Side-chain changes in an antibody Fv designed against a VapC family toxin

The target was a type II toxin-antitoxin system VapC family toxin from Thermodesulfobacteriota: MSCLLDTHALLWTLFDPSRLGTKATDCIQNPDVTVSVSIVSLWEISLKYATGKLELSGVVPDDFPAIVRQSGFELLPIDACDAATFHHLPRMEHKDPFDRLIIWQAISHKLTLISHDSAFAAYRKLGLKVLW

The starting design comprised these heavy-chain and light-chain variable domains: VH: DVQLQESGPSLVKPSQTLSLTCSVTGDSLSNFLLSWIRKFPGNRLEYMGYVNSSGRRGYNPSLKSRISITRDTSKNQYYLDLNSVTTEDTATYYCANLLAPYWGQGTLVTVSA VL: DIVLTQSPATLSVTPGNSVSLSCRASQSVEDDLHWYQQKSHESPRLLIKFVSELLSGIPSRFSGSGSGTDFTLSINSVETEDFGMYFCQQSFSLPLTFGGGTKLEIK

The predicted pose of the binder on its target:
């Protein structure tokens, strides 16, 4: 089983795990599950930090590649194919562009998305698996 | 400021379990990942494993069958258990947050009959 | 496991001279390479993260360079307080690994 964290799930996993859902927690704690973090989430964190929408204590966005890897997670890059084929993701409702790219990566790489956002349910008909 | 302090026995007999505690004081998000590292005689450092705030843990494959890293969030303490020790496990043991970073002062554990 | 090979094992230097310490990785670690100093009876101290980023409070005579598999820690005009052990450490993949160390001693 392979999972992809959305940005909120990543931040809660690291800094406030009591906010994770039960199934999400079980997945994340299981060492036999590959848990990935998209570099899109790192970009989102860096942007929100720079604009004041996200506060971090004791760490800065620059630390997140190491934080992710040392937490036993894998970084998922955006490969050329992900980028070029993104247009296949329907514009069902206007959503955060970071969320849309993470959803596309989850579908394209057949990863189960760890997310609390109920708005992602619309993408299940496109093959998205969501877990909380 | 965050402070890390190792505690436990300084002498352990072969075949026994080495058990250490890391006590963390201070308030910081930097406590979200705790690792154990040991330094052998001859200055070789070995990463032993980690536990994060979500409870996910990982161990160096060289130790996988013998090692357990756990935590007690109510006490803000982290634990290392290393089973079936031999004299080759004689080392200075550190708990650390490698990201912040913070290191404990280290505790020497000698394994001897 | 990614092996980090440090050379030389021991480096003797007269204070005021400059030195370079080498760390070579068995496979690419990109820029996830860090440098520690450990003096006698002290815990390791992070000097440089991500190849070249000096931590706050570290003297500017320390610098790092390299990428991929070959990395260098440089100390310009070594001072007597600089002697001790120096370790490289990679954070590219688990398990994290350290180099064998270079002992910097006063000639």
């Amino acid at each position: 089983m392979s999972c992809l964290l959305d940005t909120h799930a990543l931040l809660w996993t690291l800094f406030d795990p009591s906010r994770l859902g039960t199934k999400a927690t079980d997945c994340i704690q299981n060492p036999d599950v590959t848990v990935s973090v998209s570099i899109v989430s790192l970009w989102e964190i860096s942007l929100k930090y720079a604009t004041g929408k996200l506060e971090l204590s004791g760490v800065v966005p620059d630390d997140f590649p190491a934080i992710v890897r040392q937490s036993g997670f894998e970084l998922l890059p955006i490969d050329a194919c992900d980028a070029a084929t993104f247009h296949h993701l329907p514009r069902m409702e206007h959503k955060d562009p970071f969320d849309r790219l993470i959803i596309w990566q989850a579908i394209s790489h057949k990863l189960t998305l760890i997310s609390h956002d109920s708005a992602f349910a619309a993408y299940r008909k496109l093959g998205l698996k969501v877990l909380w | 400021d965050v402070q890390l302090q190792e505690s436990g026995p300084s002498l352990v007999k072969p075949s026994q379990t080495l058990s250490l505690t890391c006590s963390v004081t201070g308030d910081s998000l930097s406590n979200f990942l705790l690792s154990w590292i040991r330094k052998f005689p001859g200055n070789r450092l070995e990463y032993m494993g980690y536990v994060n705030s979500s409870g996910r843990r990982g161990y160096n494959p060289s130790l996988k069958s013998r090692i357990s890293i756990t935590r007690d969030t109510s006490k803000n303490q982290y634990y290392l258990d290393l089973n079936s020790v031999t004299t080759e496990d004689t080392a200075t043991y550190y708990c650390a947050n490698l990201l912040a970073p913070y290191w404990g002062q280290g505790t020497l554990v000698t394994v001897s009959a | 496991d990614i092996v980090l090979t440090q050379s030389p094992a021991t480096l003797s230097v007269t204070p005021g001279n400059s030195v370079s310490l080498s760390c070579r990785a068995s496979q690419s670690v990109e820029d996830d390479l860090h440098w520690y100093q450990q003096k006698s009876h002290e815990s390791p101290r992070l000097l440089i993260k991500f190849v070249s980023e000096l931590l706050s409070g570290i003297p500017s005579r320390f610098s790092g360079s390299g990428s991929g598999t070959d990395f260098t820690l440089s100390i310009n005009s070594v001072e007597t307080e600089d002697f001790g052990m120096y370790f490289c450490q990679q954070s590219f993949s688990l398990p994290l690994t350290f180099g064998g160390g270079t002992k910097l001693e006063i000639k």

The site included helical target residues around T13 to P17, T25 to Q29 and D62 to S71, together with neighboring loops. Numbering runs sequentially along each chain, not by an antibody scheme. All structures and binding effects were computed and, however plausible, remain predictions. Each trial was compared with the template, the best design up to that point.

In trial 1, the model indicated that R to P at heavy-chain position 56 likely diminished binding greatly. The CDR-H2 arginine had hydrogen-bonded to the backbone of target I28, N30, V33 and G72 and rested against F73. The variant could not be placed reliably, probably because proline cannot donate those bonds and also constrains the loop.

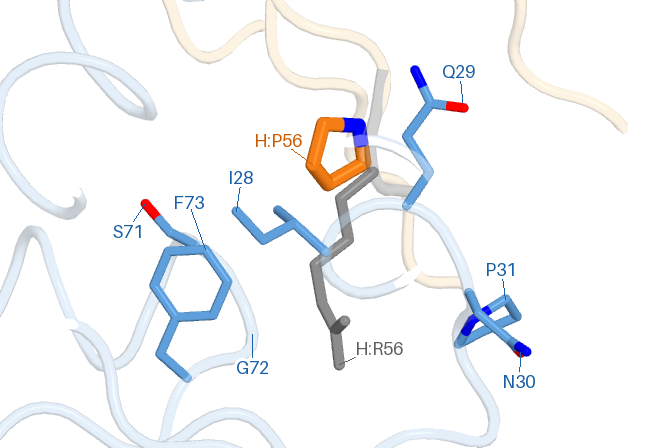
Heavy-chain R to P at position 56, overlaid on the template's pose near target I28, N30 and G72, with the old side chain gray, the new one orange and the target blue. Each close-up shows one of several predicted models, with close polar atoms joined by dashes; the text counts only contacts that most of the models share.

Trial 2 combined R to G at heavy-chain position 56 with S to D at light-chain position 91, and the predicted complex was strongly destabilized. Glycine only grazed target I28 and Q29, and heavy-chain F32 lost its hydrophobic contacts. New hydrogen bonds, from light-chain D91 to target Q70 and heavy-chain N52 to the target S71 backbone, apparently did not compensate.

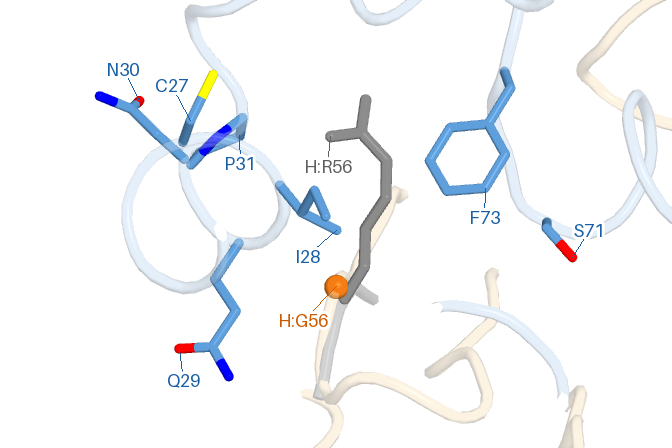
Heavy-chain R to G at position 56, near target I28, Q29 and F73.

With L to Y at heavy-chain position 33 and L to T at light-chain position 94 in trial 3, predicted binding weakened sharply. The heavy-chain leucine had lain against target Q70, while the light-chain one was peripheral. Tyrosine may have been too bulky, but no dependable binding geometry emerged and the changes were not tested separately.

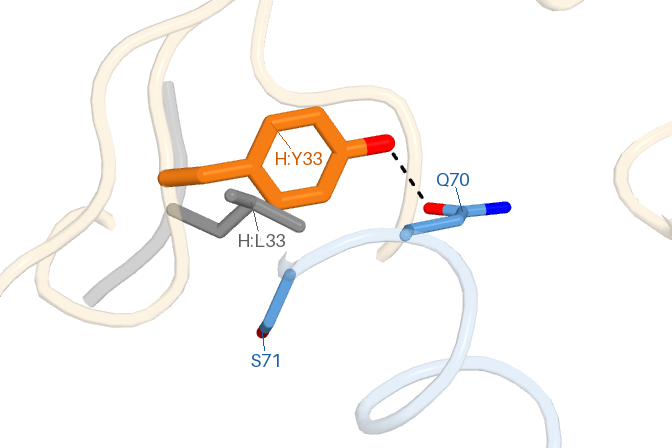
Heavy-chain L to Y at position 33, near target Q70 and S71.

For trial 4, heavy-chain L to N at position 29 and S to L at position 53, the net prediction was essentially unaffected binding. Asparagine retained little of leucine's contact with target F15. Position 53 traded hydrogen bonds to the target T13 and L14 backbone for nonpolar contact with F15, still touching P17. The template was retained.

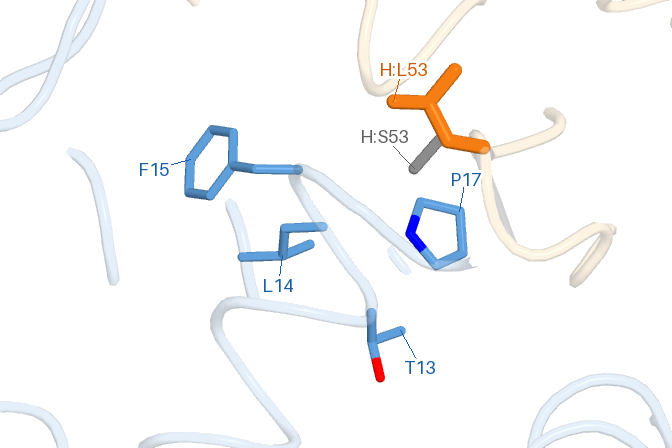
Heavy-chain S to L at position 53, near target T13, L14, F15 and P17.

The trial 5 variant, S to D at heavy-chain position 54, showed a large loss in computed affinity. Serine had touched target T13, with its backbone hydrogen-bonded to Q29. The variant's placement was uncertain, but nearby target P17, L20 and I28 would plausibly be poor surroundings for a charge.

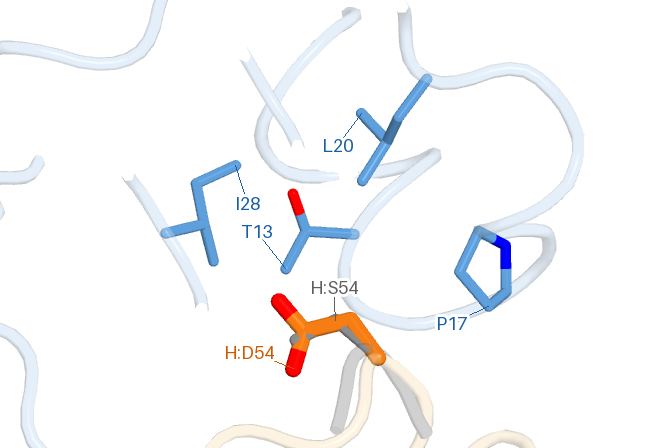
Heavy-chain S to D at position 54, near target T13, P17, L20 and I28.

The trial 6 variant, with light-chain F to Y at position 92 and L to I at position 94, was impaired in predicted binding. Tyrosine lay against target R69 as phenylalanine had, and position 94 stayed marginal. The contacts did not explain the decline.

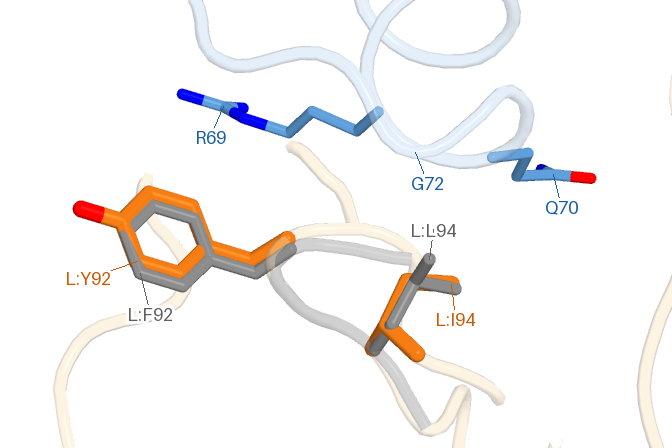
Light-chain F to Y at position 92 and L to I at position 94, near target R69, Q70 and G72.

In trial 7, heavy-chain L to D at position 29 and S to L at position 54 likely diminished binding, according to the model. Position 54 extended its contacts to target P17, L20 and I28, but position 29 lost target F15. Heavy-chain S53 also lost target P17 and its bond to L14. The cost at position 29 may have outweighed any benefit at 54.

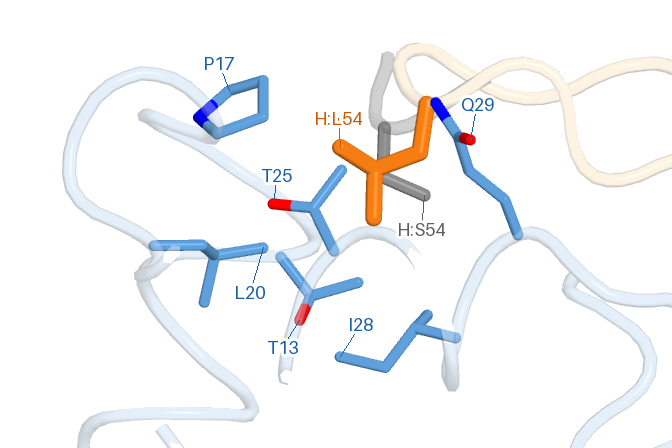
Heavy-chain S to L at position 54, near target T13, P17, L20 and I28.

Trial 8, S to I at heavy-chain position 54, stabilized the modelled complex. Isoleucine kept the backbone bond to target Q29 and nestled among T13, L20, T25, I28 and Q29, while heavy-chain N52 gained a bond to the target S71 backbone. Isoleucine probably filled a largely nonpolar hollow that serine had left open and aspartate did not suit. Leucine had reached it too, but alongside a second change. This variant became the template.

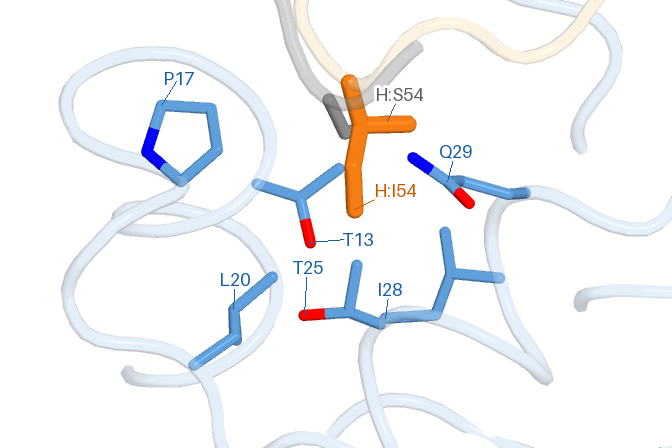
Heavy-chain S to I at position 54, near target T13, L20, T25 and I28.

With S to V at light-chain position 91 in trial 9, predicted binding held roughly steady. Valine made less contact with target Q70 than serine had, while heavy-chain S30 gained contact with target F15. The change was not kept.

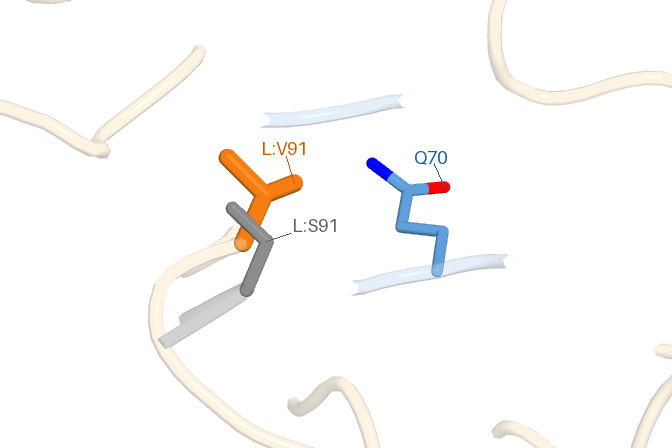
Light-chain S to V at position 91, beside target Q70.

For trial 10, S to L at heavy-chain position 53 alone, the computed result was largely unaffected binding. Leucine met target F15 and P17, but serine's bond to the T13 backbone was lost, as was the bond from heavy-chain N52 to target S71. Nonpolar contact seemed to offset the hydrogen bonding, and the template stood.

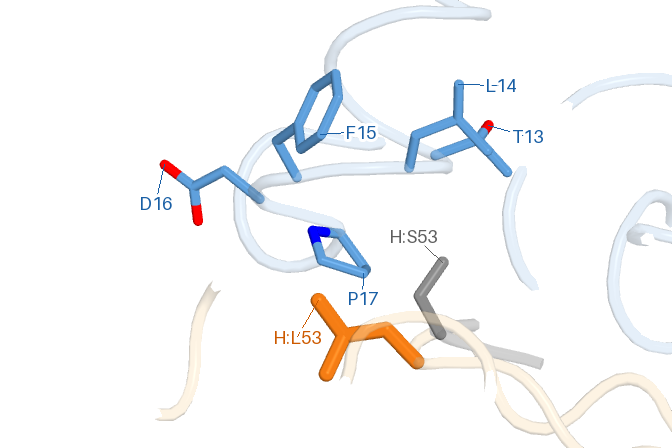
Heavy-chain S to L at position 53, near target T13, F15 and P17.

The trial 11 variant, heavy-chain R to Q at position 56 and L to G at position 99, showed a large loss in predicted affinity. Glutamine is shorter than arginine and has fewer hydrogen-bond donors, and glycine removed a CDR-H3 side chain that had covered target A66, I67 and Q70. Either could explain why the variant had no trustworthy placement.

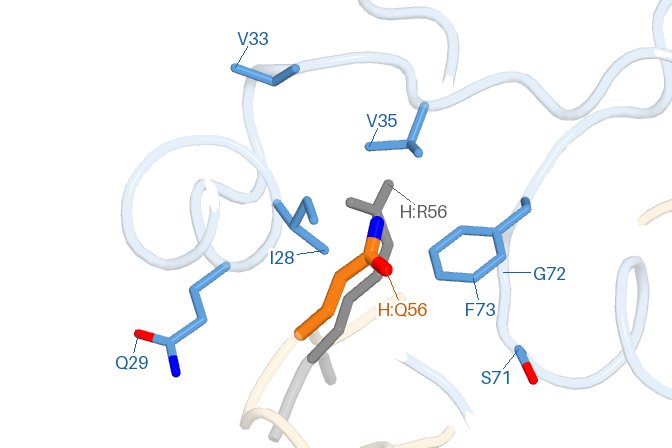
Heavy-chain R to Q at position 56, near target I28, V33, G72 and F73.

The trial 12 variant, heavy-chain N to L at position 52 and L to A at position 98, was improved in modelled binding. Position 52 gave up its bond to the target S71 backbone and lay against S71 and F73, while position 98 remained marginal. Heavy-chain L29 gained contact with target F15, L56 and V59, although heavy-chain S53 and R56 lost bonds to target T13 and G72, respectively. Better nonpolar packing was a plausible cause, but neither change was isolated. Both entered the template.

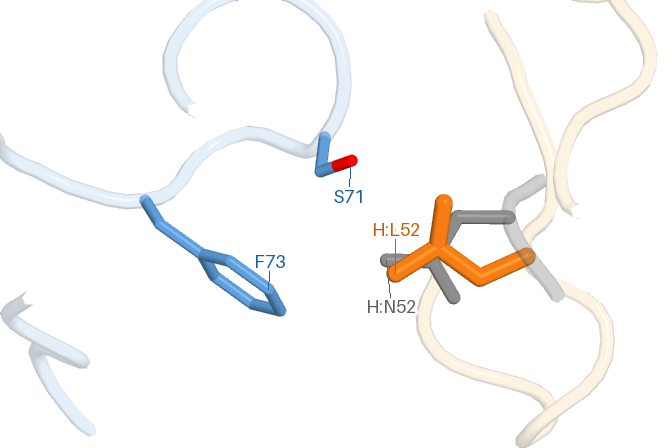
Heavy-chain N to L at position 52, near target S71 and F73.

In trial 13, the model suggested that F to E at heavy-chain position 32 with F to H at light-chain position 50 diminished binding. Histidine formed hydrogen bonds with target D62 and D63 but lost A66. Glutamate kept target F15 but lost L14 and I67. Replacing an aromatic ring with a charge on that hydrophobic patch may have cost more than the new bonds returned.

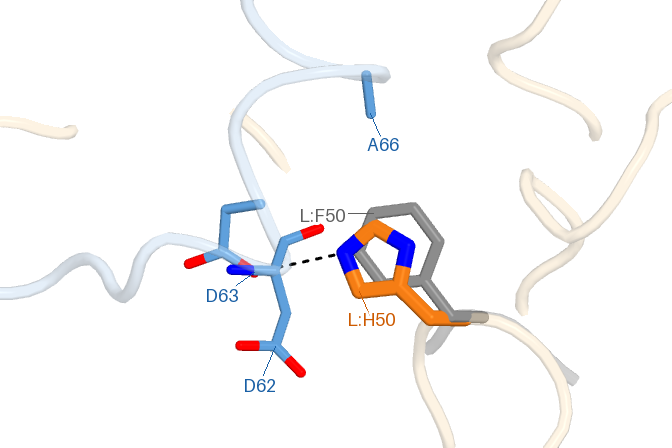
Light-chain F to H at position 50, near target D62, D63 and A66.

Trial 14, P to E at heavy-chain position 101, left the predicted stability of the complex about the same. Proline had made no lasting contact, and glutamate only brushed target G58, consistent with a peripheral position. The change was not kept.

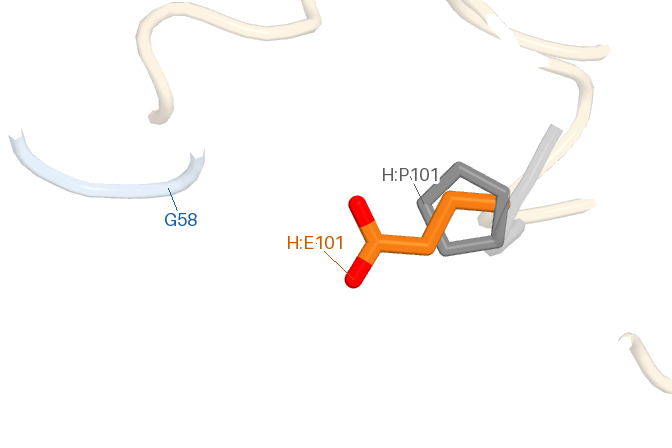
Heavy-chain P to E at position 101, near target G58.

The best design came from trial 12 and was predicted to bind far better than the start, with a confidently modelled interface. It carried heavy-chain N to L at position 52, S to I at position 54 and L to A at position 98.

Its sequence was: VH: DVQLQESGPSLVKPSQTLSLTCSVTGDSLSNFLLSWIRKFPGNRLEYMGYVLSIGRRGYNPSLKSRISITRDTSKNQYYLDLNSVTTEDTATYYCANALAPYWGQGTLVTVSA VL: DIVLTQSPATLSVTPGNSVSLSCRASQSVEDDLHWYQQKSHESPRLLIKFVSELLSGIPSRFSGSGSGTDFTLSINSVETEDFGMYFCQQSFSLPLTFGGGTKLEIK

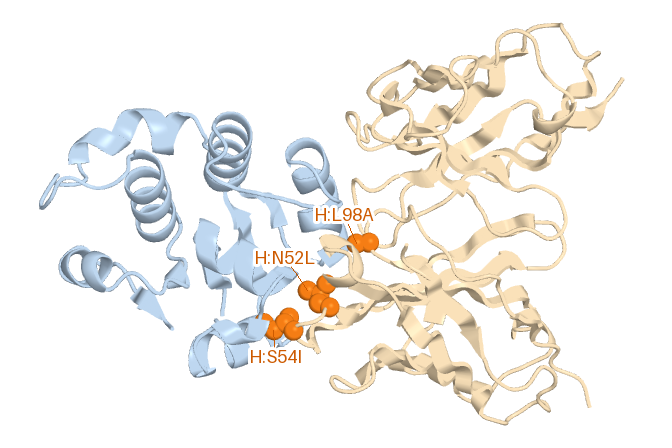
The final complex, with the target pale blue, the binder pale orange and side chains that differ from the start as orange spheres.

The predictions favored a heavy chain with arginine at position 56 to bond with the target backbone around I28 to V33, isoleucine at 54 in the hollow by L20 and I28, and, less certainly, leucine at 52 against F73. Hydrophobic heavy-chain L29, F32, L33 and L99 covered target F15, I67 and Q70. In the light chain, E30 and D32 paired with target R69 and K49 with D63, although these salt bridges were never varied. Heavy-chain positions 53 and 101 and light-chain position 91 tolerated the uncharged or peripheral replacements tried. The predictions argued against replacing heavy-chain R56 or placing aspartate at heavy-chain position 54 and, from paired changes only, against acidic residues at heavy-chain 29 or 32, tyrosine at 33 and glycine at 99.